The binder covers a largely nonpolar patch of helices on a bacterial DUF1844 domain-containing protein, along with an adjoining loop and several charged residues at the rim.

Target sequence: MLASAEEVGVSARPEISFNALVVSLATSAAVHLGDVVDSSSGKRQSPNIEAAGHMLDLLVVLADKTKGNLTPGEEVFLTRVLKELRMRYAEACNSGGSATP

Starting binder, a 92-residue minibinder: DIEALYITMSFSLEELIEEVKKGNDEELKKRVRRRLPFFKLFFPVIIEADPEKAEELYELFKELAKALKENGFEEDLFETLDEIMEEVYGEQ

In silico complex, binder last:
């Protein structure tokens, strides 16, 4: 368990950190998959597999460009995010998304 | 953005609680199963960033677990929720 107050510092202000960027992209992907509520509308969106795939692609590019340059906490978080989103994306494509090569 | 993540999780949990109280069908079971990994992934981020908001989410996780149990959902679903809450709060 990490020390929350000291680690973050100013918790009320949005931070532009690597994990914050990952959260932003992953949340957008999950909203597009229809898995979570869109914070701006307050409603769950209809699945948009293409948009979800684009968010996942951005995360993959991010992982590739930062390889070997992440803190252990950043690496663990990004790895978990990619694993879960790849699995969910694949399920969405199988279930009825548009299958484009 | 911690604020957007909190709002997303809060609304997603509230929506699920409401739906679970209304029924227990295969589509809802799938939706719950799809969302739990996302909650498990992101809850620790909120705990680190804003313990007060984490406490609010913790209460919602408890409500969801209770609703799942009361409406006959599979044990592995609410066991996953208990694991999320216990791993972070139960280890104190």
């Amino acid at each position: 368990m990490l020390a929350s107050a000291e680690e973050v510092g100013v918790s009320a202000r949005p931070e532009i950190s690597f994990n914050a960027l990952v959260v932003s992209l992953a949340t957008s992907a999950a909203v597009h998959l229809g898995d979570v509520v869109d914070s701006s509308s307050g409603k769950r969106q209809s699945p948009n597999i293409e948009a979800a795939g684009h968010m996942l692609d951005l995360l993959v590019v991010l992982a590739d460009k930062t390889k070997g340059n992440l803190t252990p906490g950043e690496e663990v978080f990004l790895t978990r995010v990619l694993k879960e989103l790849r699995m969910r994306y694949a399920e969405a494509c199988n279930s009825g998304g548009s299958a484009t090569p | 953005d911690i604020e957007a993540l909190y709002i997303t999780m809060s609304f997603s949990l509230e929506e699920l609680i409401e739906e679970v109280k209304k029924g227990n069908d295969e589509e809802l079971k799938k939706r719950v199963r799809r969302r739990l990994p996302f909650f498990k992934l992101f809850f620790p981020v909120i705990i680190e960033a804003d313990p007060e908001k984490a406490e609010e989410l913790y209460e919602l996780f408890k409500e969801l677990a209770k609703a799942l149990k009361e409406n006959g959902f599979e044990e592995d679903l609410f066991e996953t929720l208990d694991e999320i809450m216990e791993e972070v709060y139960g280890e104190q």

All structures and outcomes here are computed predictions, with no binding measured. Each variant is made from the best design so far, called the baseline, and compared with it. Residues belong to the binder unless marked as the target's.

## Variant 1

Problem: Describe how the p.Glu87Trp variant is predicted to bind compared with the baseline.

Solution: It is predicted to bind much as the baseline does. Glu87, in helix 4, has no steady target contact, and even the bulky tryptophan only grazes target Arg80. The starting design remains the baseline.

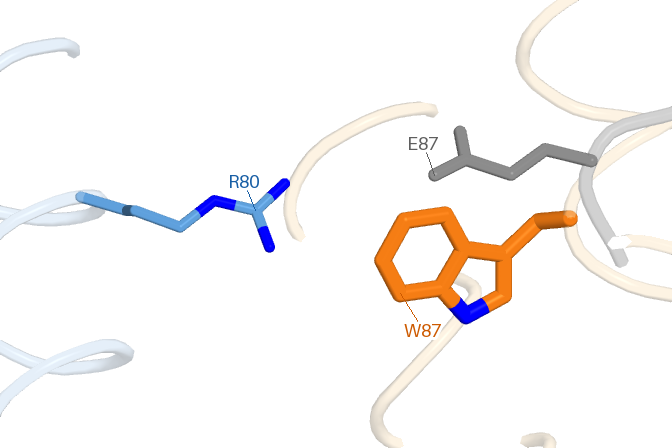
The p.Glu87Trp substitution, with the old side chain gray, the new one orange and target Arg80 blue. Dashes in these pictures mark polar contacts in a single prediction; a bond that most other predictions lack is treated as absent in the text.

## Variant 2

Problem: After p.Ser12Arg/p.Phe38Leu/p.Ile47Leu, does the binder attach better than before?

Solution: No, it is predicted to attach less well, and the baseline stays. Ser12 in helix 1 hydrogen-bonds to the backbone of target Val37. In helix 2, Phe38 rests on target Ala30 and Val36, while Ile47 has no lasting contact. The variant cannot be placed reliably; crowding by arginine or loss of the aromatic ring could be responsible.

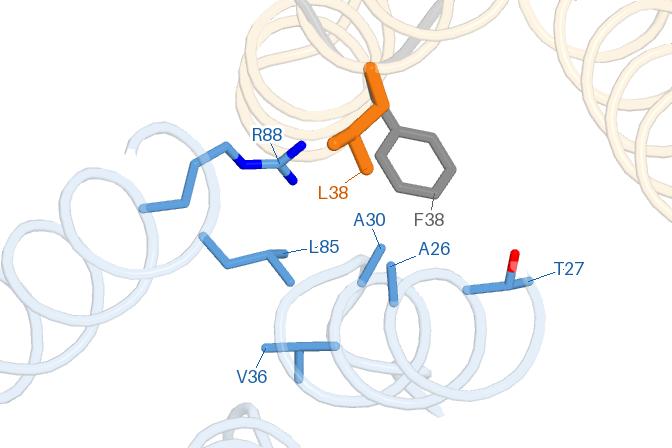
The p.Phe38Leu site with target Ala26, Thr27, Ala30, Val36, Leu85 and Arg88.

## Variant 3

Problem: Does p.Glu15Ala/p.Arg31His improve binding?

Solution: No, predicted binding worsens, and the pair is dropped. In the baseline, target Arg44 forms a salt bridge with Glu15 and touches the like-charged Arg31. The variant's position is uncertain, but losing the bridge may outweigh any repulsion that histidine relieves.

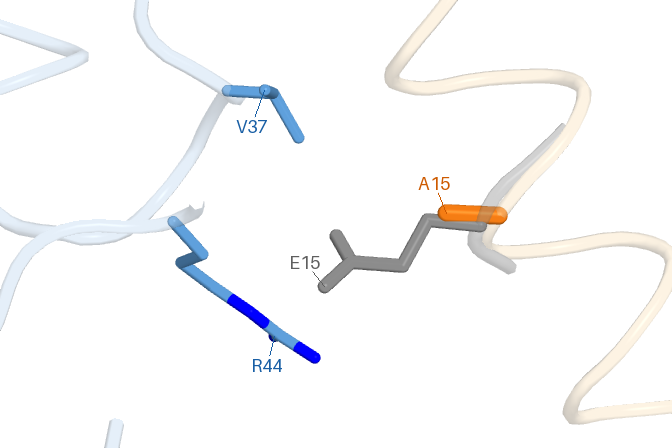
The p.Glu15Ala site with target Val37 and Arg44.

## Variant 4

Problem: Could p.Ser12Ile/p.Leu41Met/p.Glu48Ser cost the binder some of its grip?

Solution: Yes, the modelled grip loosens, so the baseline stands. Leu41 lies against target Arg80 and Val81, Glu48 has no steady partner, and the new contacts are unresolved. Isoleucine lacks the hydroxyl with which Ser12 can bond to the target loop, a plausible but unisolated cause.

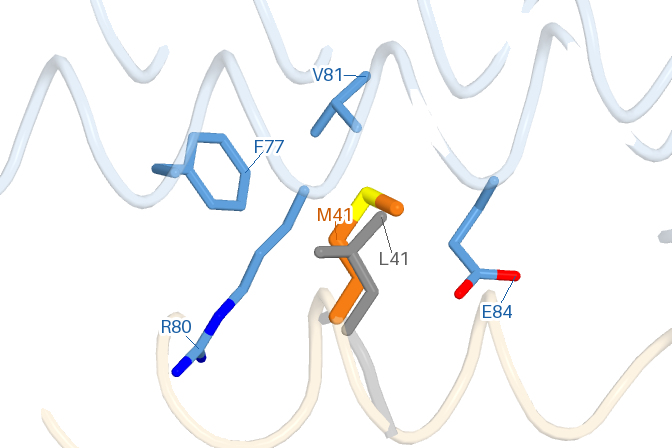
The p.Leu41Met site, overlaid on the earlier design's pose, with target Phe77, Arg80, Val81 and Glu84.

## Variant 5

Problem: As far as binding goes, would you regret ordering p.Phe11Leu/p.Phe42Leu/p.Glu48Lys?

Solution: Not really; predicted binding is about unchanged. Leu11 keeps the contacts of Phe11 with target Val37 and Gly42. Position 42 trades target Ala26 and Phe77 for Val23, and position 48 still makes no steady contact. The set is not carried forward.

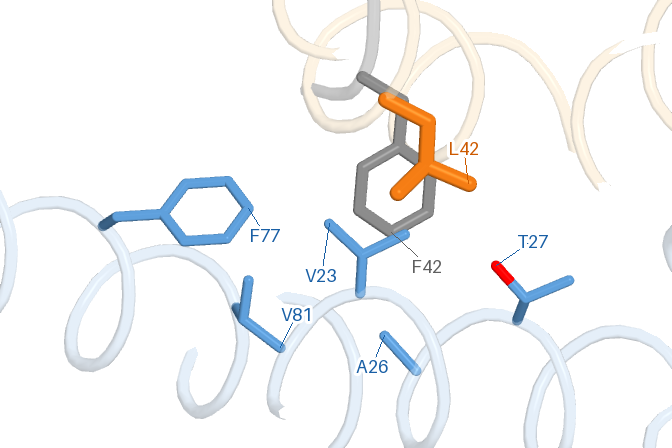
The p.Phe42Leu site with target Val23, Ala26, Thr27, Phe77 and Val81.

## Variant 6

Problem: Is p.Phe11Leu alone an upgrade?

Solution: Yes, it is a predicted upgrade and becomes the baseline. Both side chains touch target Val37 and Gly42, so the contacts do not explain the gain, though the smaller leucine may fit the loop more easily. The other substitutions in variant 5 apparently cancel this benefit.

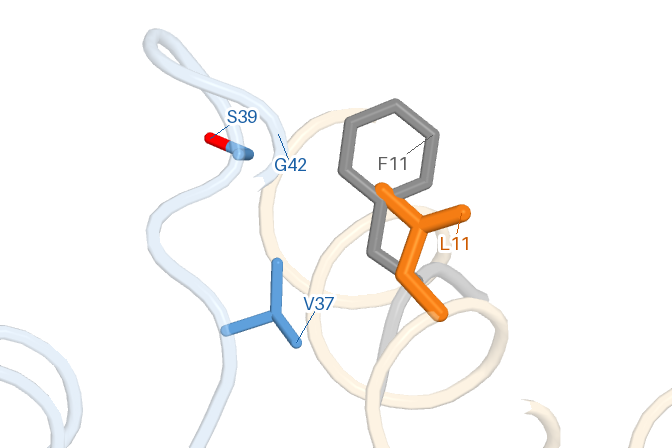
The p.Phe11Leu site with target Val37, Ser39 and Gly42.

## Variant 7

Problem: How does p.Glu27Asn/p.Arg35Lys/p.Leu41Asp bind compared with the baseline?

Solution: It is predicted to bind far more weakly and is discarded. In baseline helix 2, Glu27 brushes target Thr100, Arg35 hydrogen-bonds to the backbone of target Gly34 and Asp35, and Leu41 meets target Arg80 and Val81. No dependable arrangement emerges for the variant. Lysine may not reproduce arginine's bonds, and aspartate would put a charge against a nonpolar surface.

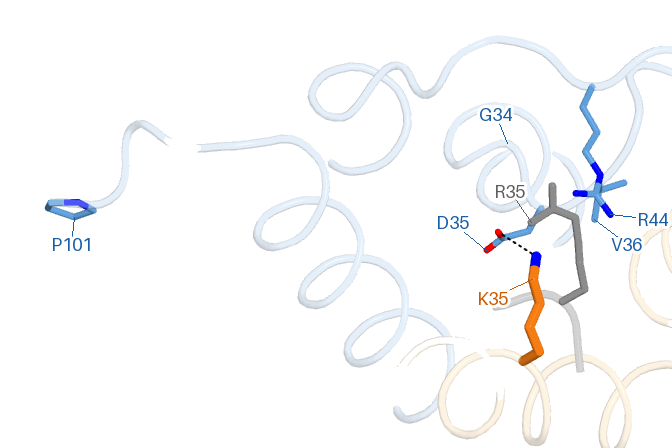
The p.Arg35Lys site with target Gly34, Asp35, Val36 and Arg44.

## Variant 8

Problem: Can you say whether the binder attaches better after p.Ser12Thr/p.Arg31Leu?

Solution: Yes, it attaches better in the model, and both substitutions are kept. Like serine, Thr12 touches target Val36 and bonds to the backbone of target Val37, but it brings an extra methyl group. Leu31 makes no steady contact and removes a positive charge near target Arg44. Phe42 also gains contacts with target Val23 and Phe77. Either substitution could account for the improvement.

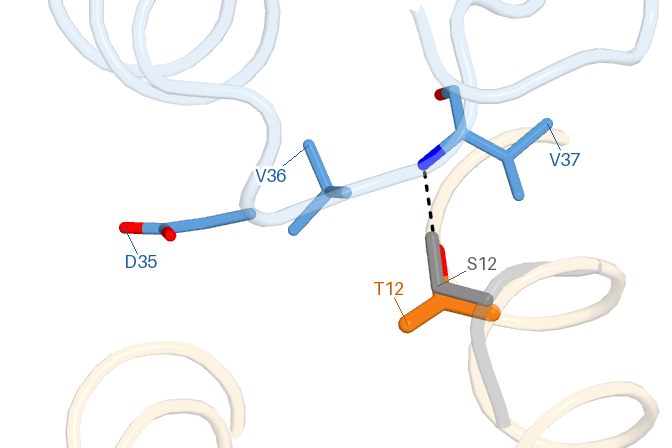
The p.Ser12Thr site with target Asp35, Val36 and Val37.

## Variant 9

Problem: Does p.Arg34Ala/p.Arg35His/p.Phe42Met strengthen binding?

Solution: No, predicted binding falls sharply, and the baseline holds. Three interface residues change together: Arg34 against target Arg88, Arg35 bonded to the backbone of target Asp35, and Phe42 on target Val23, Ala26 and Phe77. Shorter reach and the missing ring may both matter, but the variant's placement is too uncertain to tell.

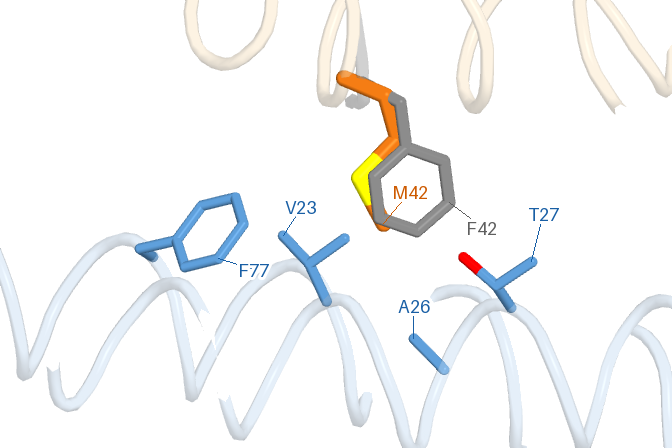
The p.Phe42Met site with target Val23, Ala26, Thr27 and Phe77.

## Variant 10

Problem: Could p.Thr8Ser/p.Pro37Ala/p.Val45Phe cost the binder some grip?

Solution: No, the predicted grip stays about as before. Ser8 keeps the backbone bond to target Val37 but loses packing against target Val36, and Ala37 only skims target Glu84, where proline rests. Phe45 retains target Val23 and exchanges target Phe77 for Asn19 and Ala20. Gains and losses may balance, and the baseline is unchanged.

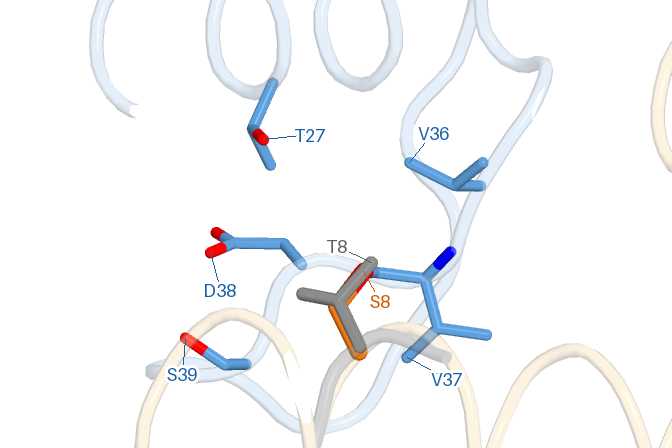
The p.Thr8Ser site with target Thr27, Val36, Val37, Asp38 and Ser39.

## Variant 11

Problem: Would ordering p.Ile2Val/p.Pro37Ala be a cause for regret?

Solution: No, it improves predicted binding, and both substitutions join the baseline. Neither residue at position 2 steadily touches the target, and alanine lightens the contact with target Glu84. Elsewhere, Glu19 regains the salt bridge to target Arg44 seen in the starting design. Replacing proline may steady helix 2, although its effect is not isolated and variant 10 includes it without a net gain.

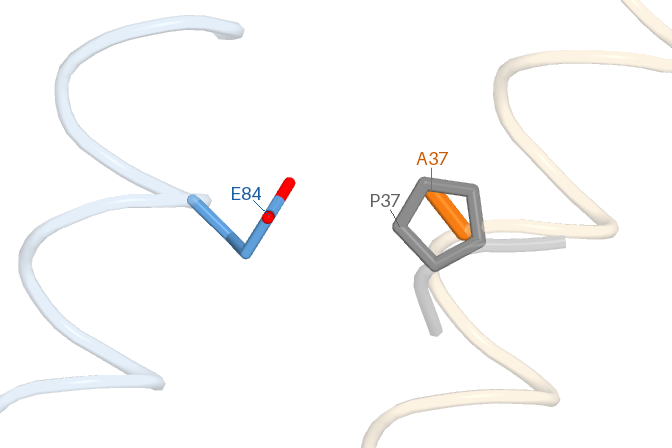
The p.Pro37Ala site with target Glu84.

## Variant 12

Problem: Is p.Asp1Ser/p.Glu27Arg/p.Ala37Thr an upgrade?

Solution: Yes, it is a computed upgrade, and all three carry forward. Thr37 restores packing against target Glu84, Ser1 gives up faint contacts with target Ala20 and Ser24, and position 27 has no steady contact before or after. The fuller side chain at 37 may help, as might the shift toward positive charge.

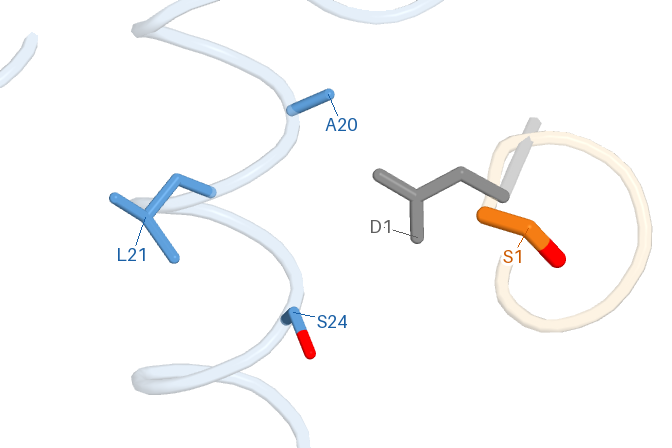
The p.Asp1Ser site with target Ala20, Leu21 and Ser24.

## Variant 13

Problem: Describe how p.Leu11Trp/p.Arg34Phe/p.Phe38Ser binds relative to the baseline.

Solution: It is expected to bind much more weakly and is set aside. In the baseline, Leu11 fits against the target loop, Arg34 forms a salt bridge with target Glu91, and Phe38 covers target Thr27, Ala30 and Val36. The variant yields no trustworthy complex. Added bulk at 11, lost charge at 34 and lost nonpolar surface at 38 are all candidate causes.

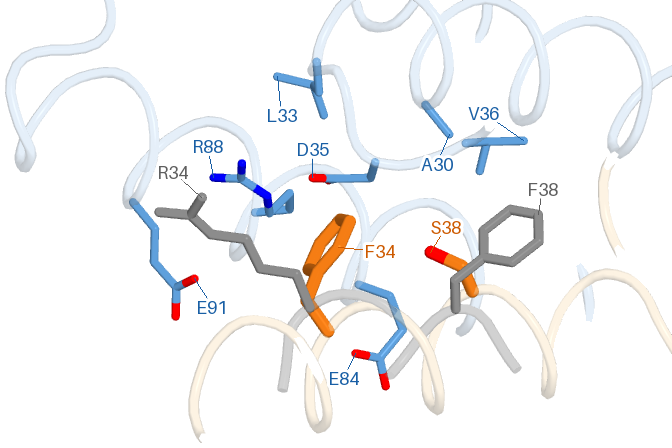
The p.Arg34Phe/p.Phe38Ser sites with target Ala30, Leu33, Asp35, Val36, Glu84, Arg88 and Glu91.

## Variant 14

Problem: Does p.Ala4Ile/p.Arg34Tyr/p.Phe42Asn make the binder bind better?

Solution: No, it is predicted to bind far worse, leaving the baseline in place. Ala4 only brushes target Ser39, whereas Arg34 pairs with target Glu91 and Phe42 spans target Val23, Ala26, Phe77 and Val81. The new contacts cannot be assigned, but tyrosine cannot supply the salt bridge, and polar asparagine probably suits that hydrophobic patch poorly.

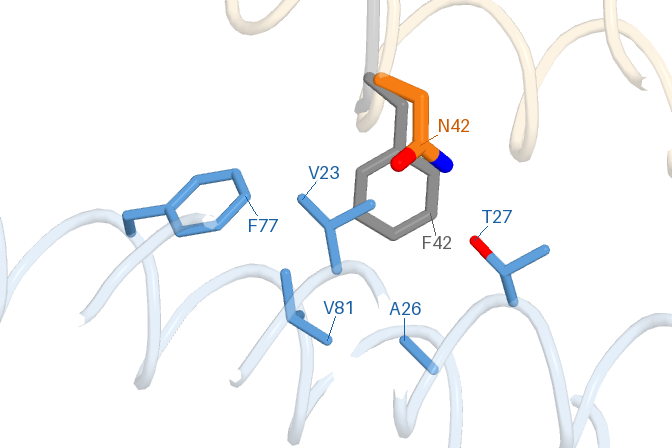
The p.Phe42Asn site, overlaid on the earlier design's pose, with target Val23, Ala26, Thr27, Phe77 and Val81.

## Variant 15

Problem: Could p.Ile7Lys loosen the binder's grip?

Solution: No, the modelled grip is about the same, and Ile7 stays. Isoleucine leans on target Ser39, which lysine scarcely touches, and Leu11 loses its contact with target Gly42. These loop contacts seem to contribute little.

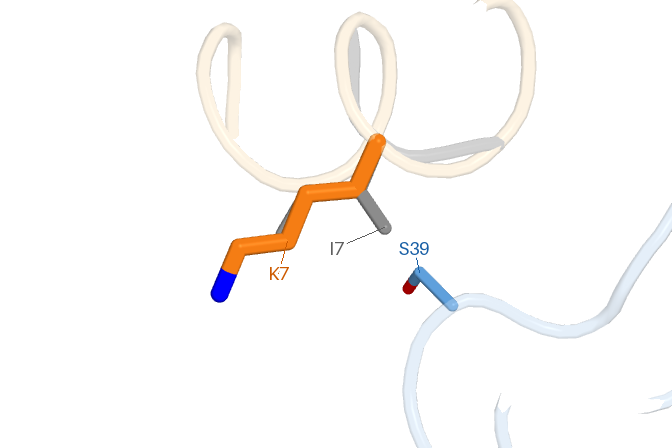
The p.Ile7Lys site with target Ser39.

## Variant 16

Problem: Would you regret ordering p.Phe42Leu on its own?

Solution: Probably; predicted binding gets worse, so Phe42 stays. Its ring reaches target Val23, Ala26, Phe77 and Val81, of which leucine keeps only Phe77. Other contacts shift: Phe38 trades target Thr27 for Ala26, Arg34 loses target Asp35, and Ser1 and Thr8 gain target Ser24 and Thr27, respectively. Leucine seems too small to span the patch, which may also explain why variant 5 shows no benefit from Leu11.

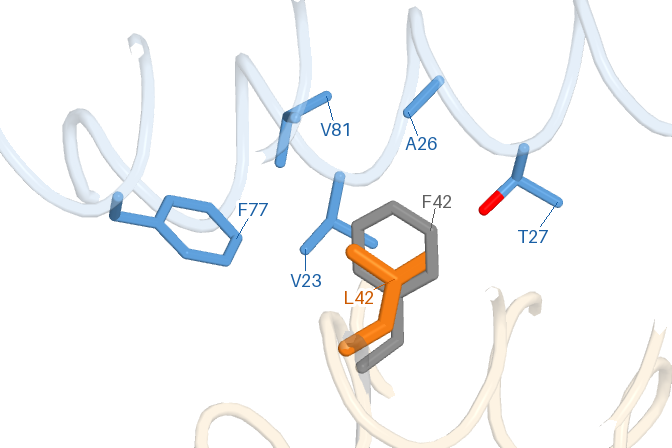
The p.Phe42Leu site with target Val23, Ala26, Thr27, Phe77 and Val81.

## Variant 17

Problem: Is p.Leu31Phe/p.Phe38Tyr/p.Leu41Met an upgrade?

Solution: Yes, it is a predicted upgrade and becomes the baseline. Tyr38 stays on target Ala30 and Val36, leaves target Thr27, and adds packing and a hydrogen bond with target Asp35. Met41 keeps target Glu84 and swaps target Arg80 for Val81, while position 31 still has no steady partner. Phe42 and Val45 lose their contacts with the target helix bearing Phe77 and gain target Thr27 and Ala20, respectively. Tyrosine's hydroxyl is an appealing explanation, but no variant tests it alone.

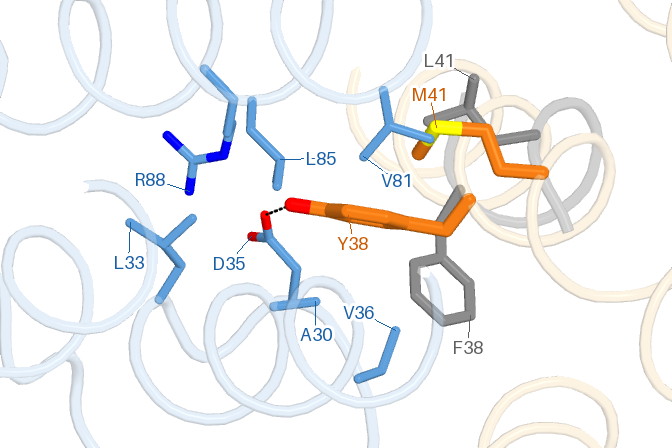
The p.Phe38Tyr/p.Leu41Met sites with target Ala30, Leu33, Asp35, Val36, Val81, Leu85 and Arg88.

## Variant 18

Problem: How does p.Met41Leu/p.Phe42Leu/p.Val45Phe bind compared with the baseline?

Solution: It is predicted to bind more weakly and is not kept. Leu41 adds target Arg80, Phe45 adds target Asn19, and Thr8 gains a bond to the backbone of target Ser39. However, Leu42 only grazes target Val23, Ala26, Thr27 and Phe77, whereas phenylalanine sits against the first three. Given variant 16, that loss is the likeliest cause.

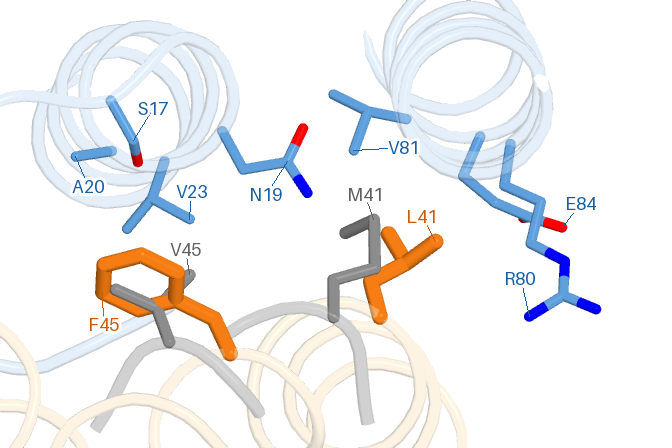
The p.Met41Leu/p.Val45Phe sites with target Asn19, Ala20, Val23, Arg80, Val81 and Glu84.

## The final design

Variant 17 is the best overall and is predicted to bind far better than the start. It carries p.Asp1Ser/p.Ile2Val/p.Phe11Leu/p.Ser12Thr/p.Glu27Arg/p.Arg31Phe/p.Pro37Thr/p.Phe38Tyr/p.Leu41Met.

Final sequence: SVEALYITMSLTLEELIEEVKKGNDERLKKFVRRRLTYFKMFFPVIIEADPEKAEELYELFKELAKALKENGFEEDLFETLDEIMEEVYGEQ

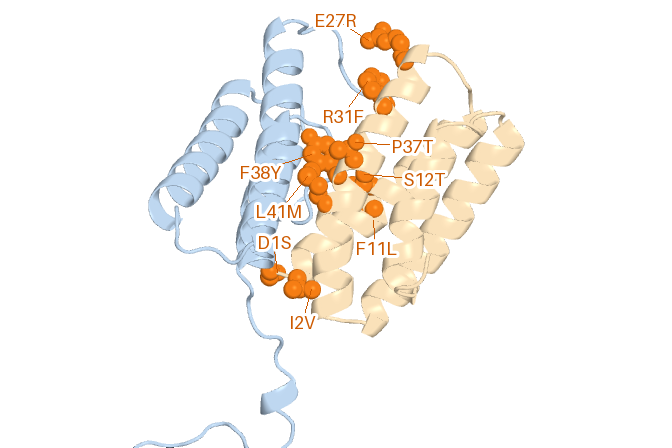
The whole final complex, with the target pale blue, the binder pale orange and side chains that differ from the start as orange spheres.

## What this target wants

Along helix 1, the predictions favor modest side chains against the target loop. These are leucine at 11, the only improvement shown in isolation, and small hydroxyl-bearing residues at 8 and 12 that bond to the backbone of target Val37. Glutamates at 15 and 19 pair with target Arg44, and the better designs leave nearby position 31 uncharged.

Along helix 2, they favor phenylalanine at 42 on target Val23, Ala26 and Thr27, flanked by nonpolar residues at 41 and 45. Position 38 appears to need an aromatic ring over target Ala30 and Val36, with tyrosine also bonding to target Asp35. Arg34 reaches target Glu91, Arg35 holds the loop backbone, and Thr37 rests on target Glu84.

The clearest thing to avoid is shrinking Phe42 to leucine. On the weaker evidence of combined substitutions, the predictions also disfavor large residues at 12, small ones at 38, a negative charge at 41, a polar residue at 42, and the loss of Glu15, Arg34 or Arg35.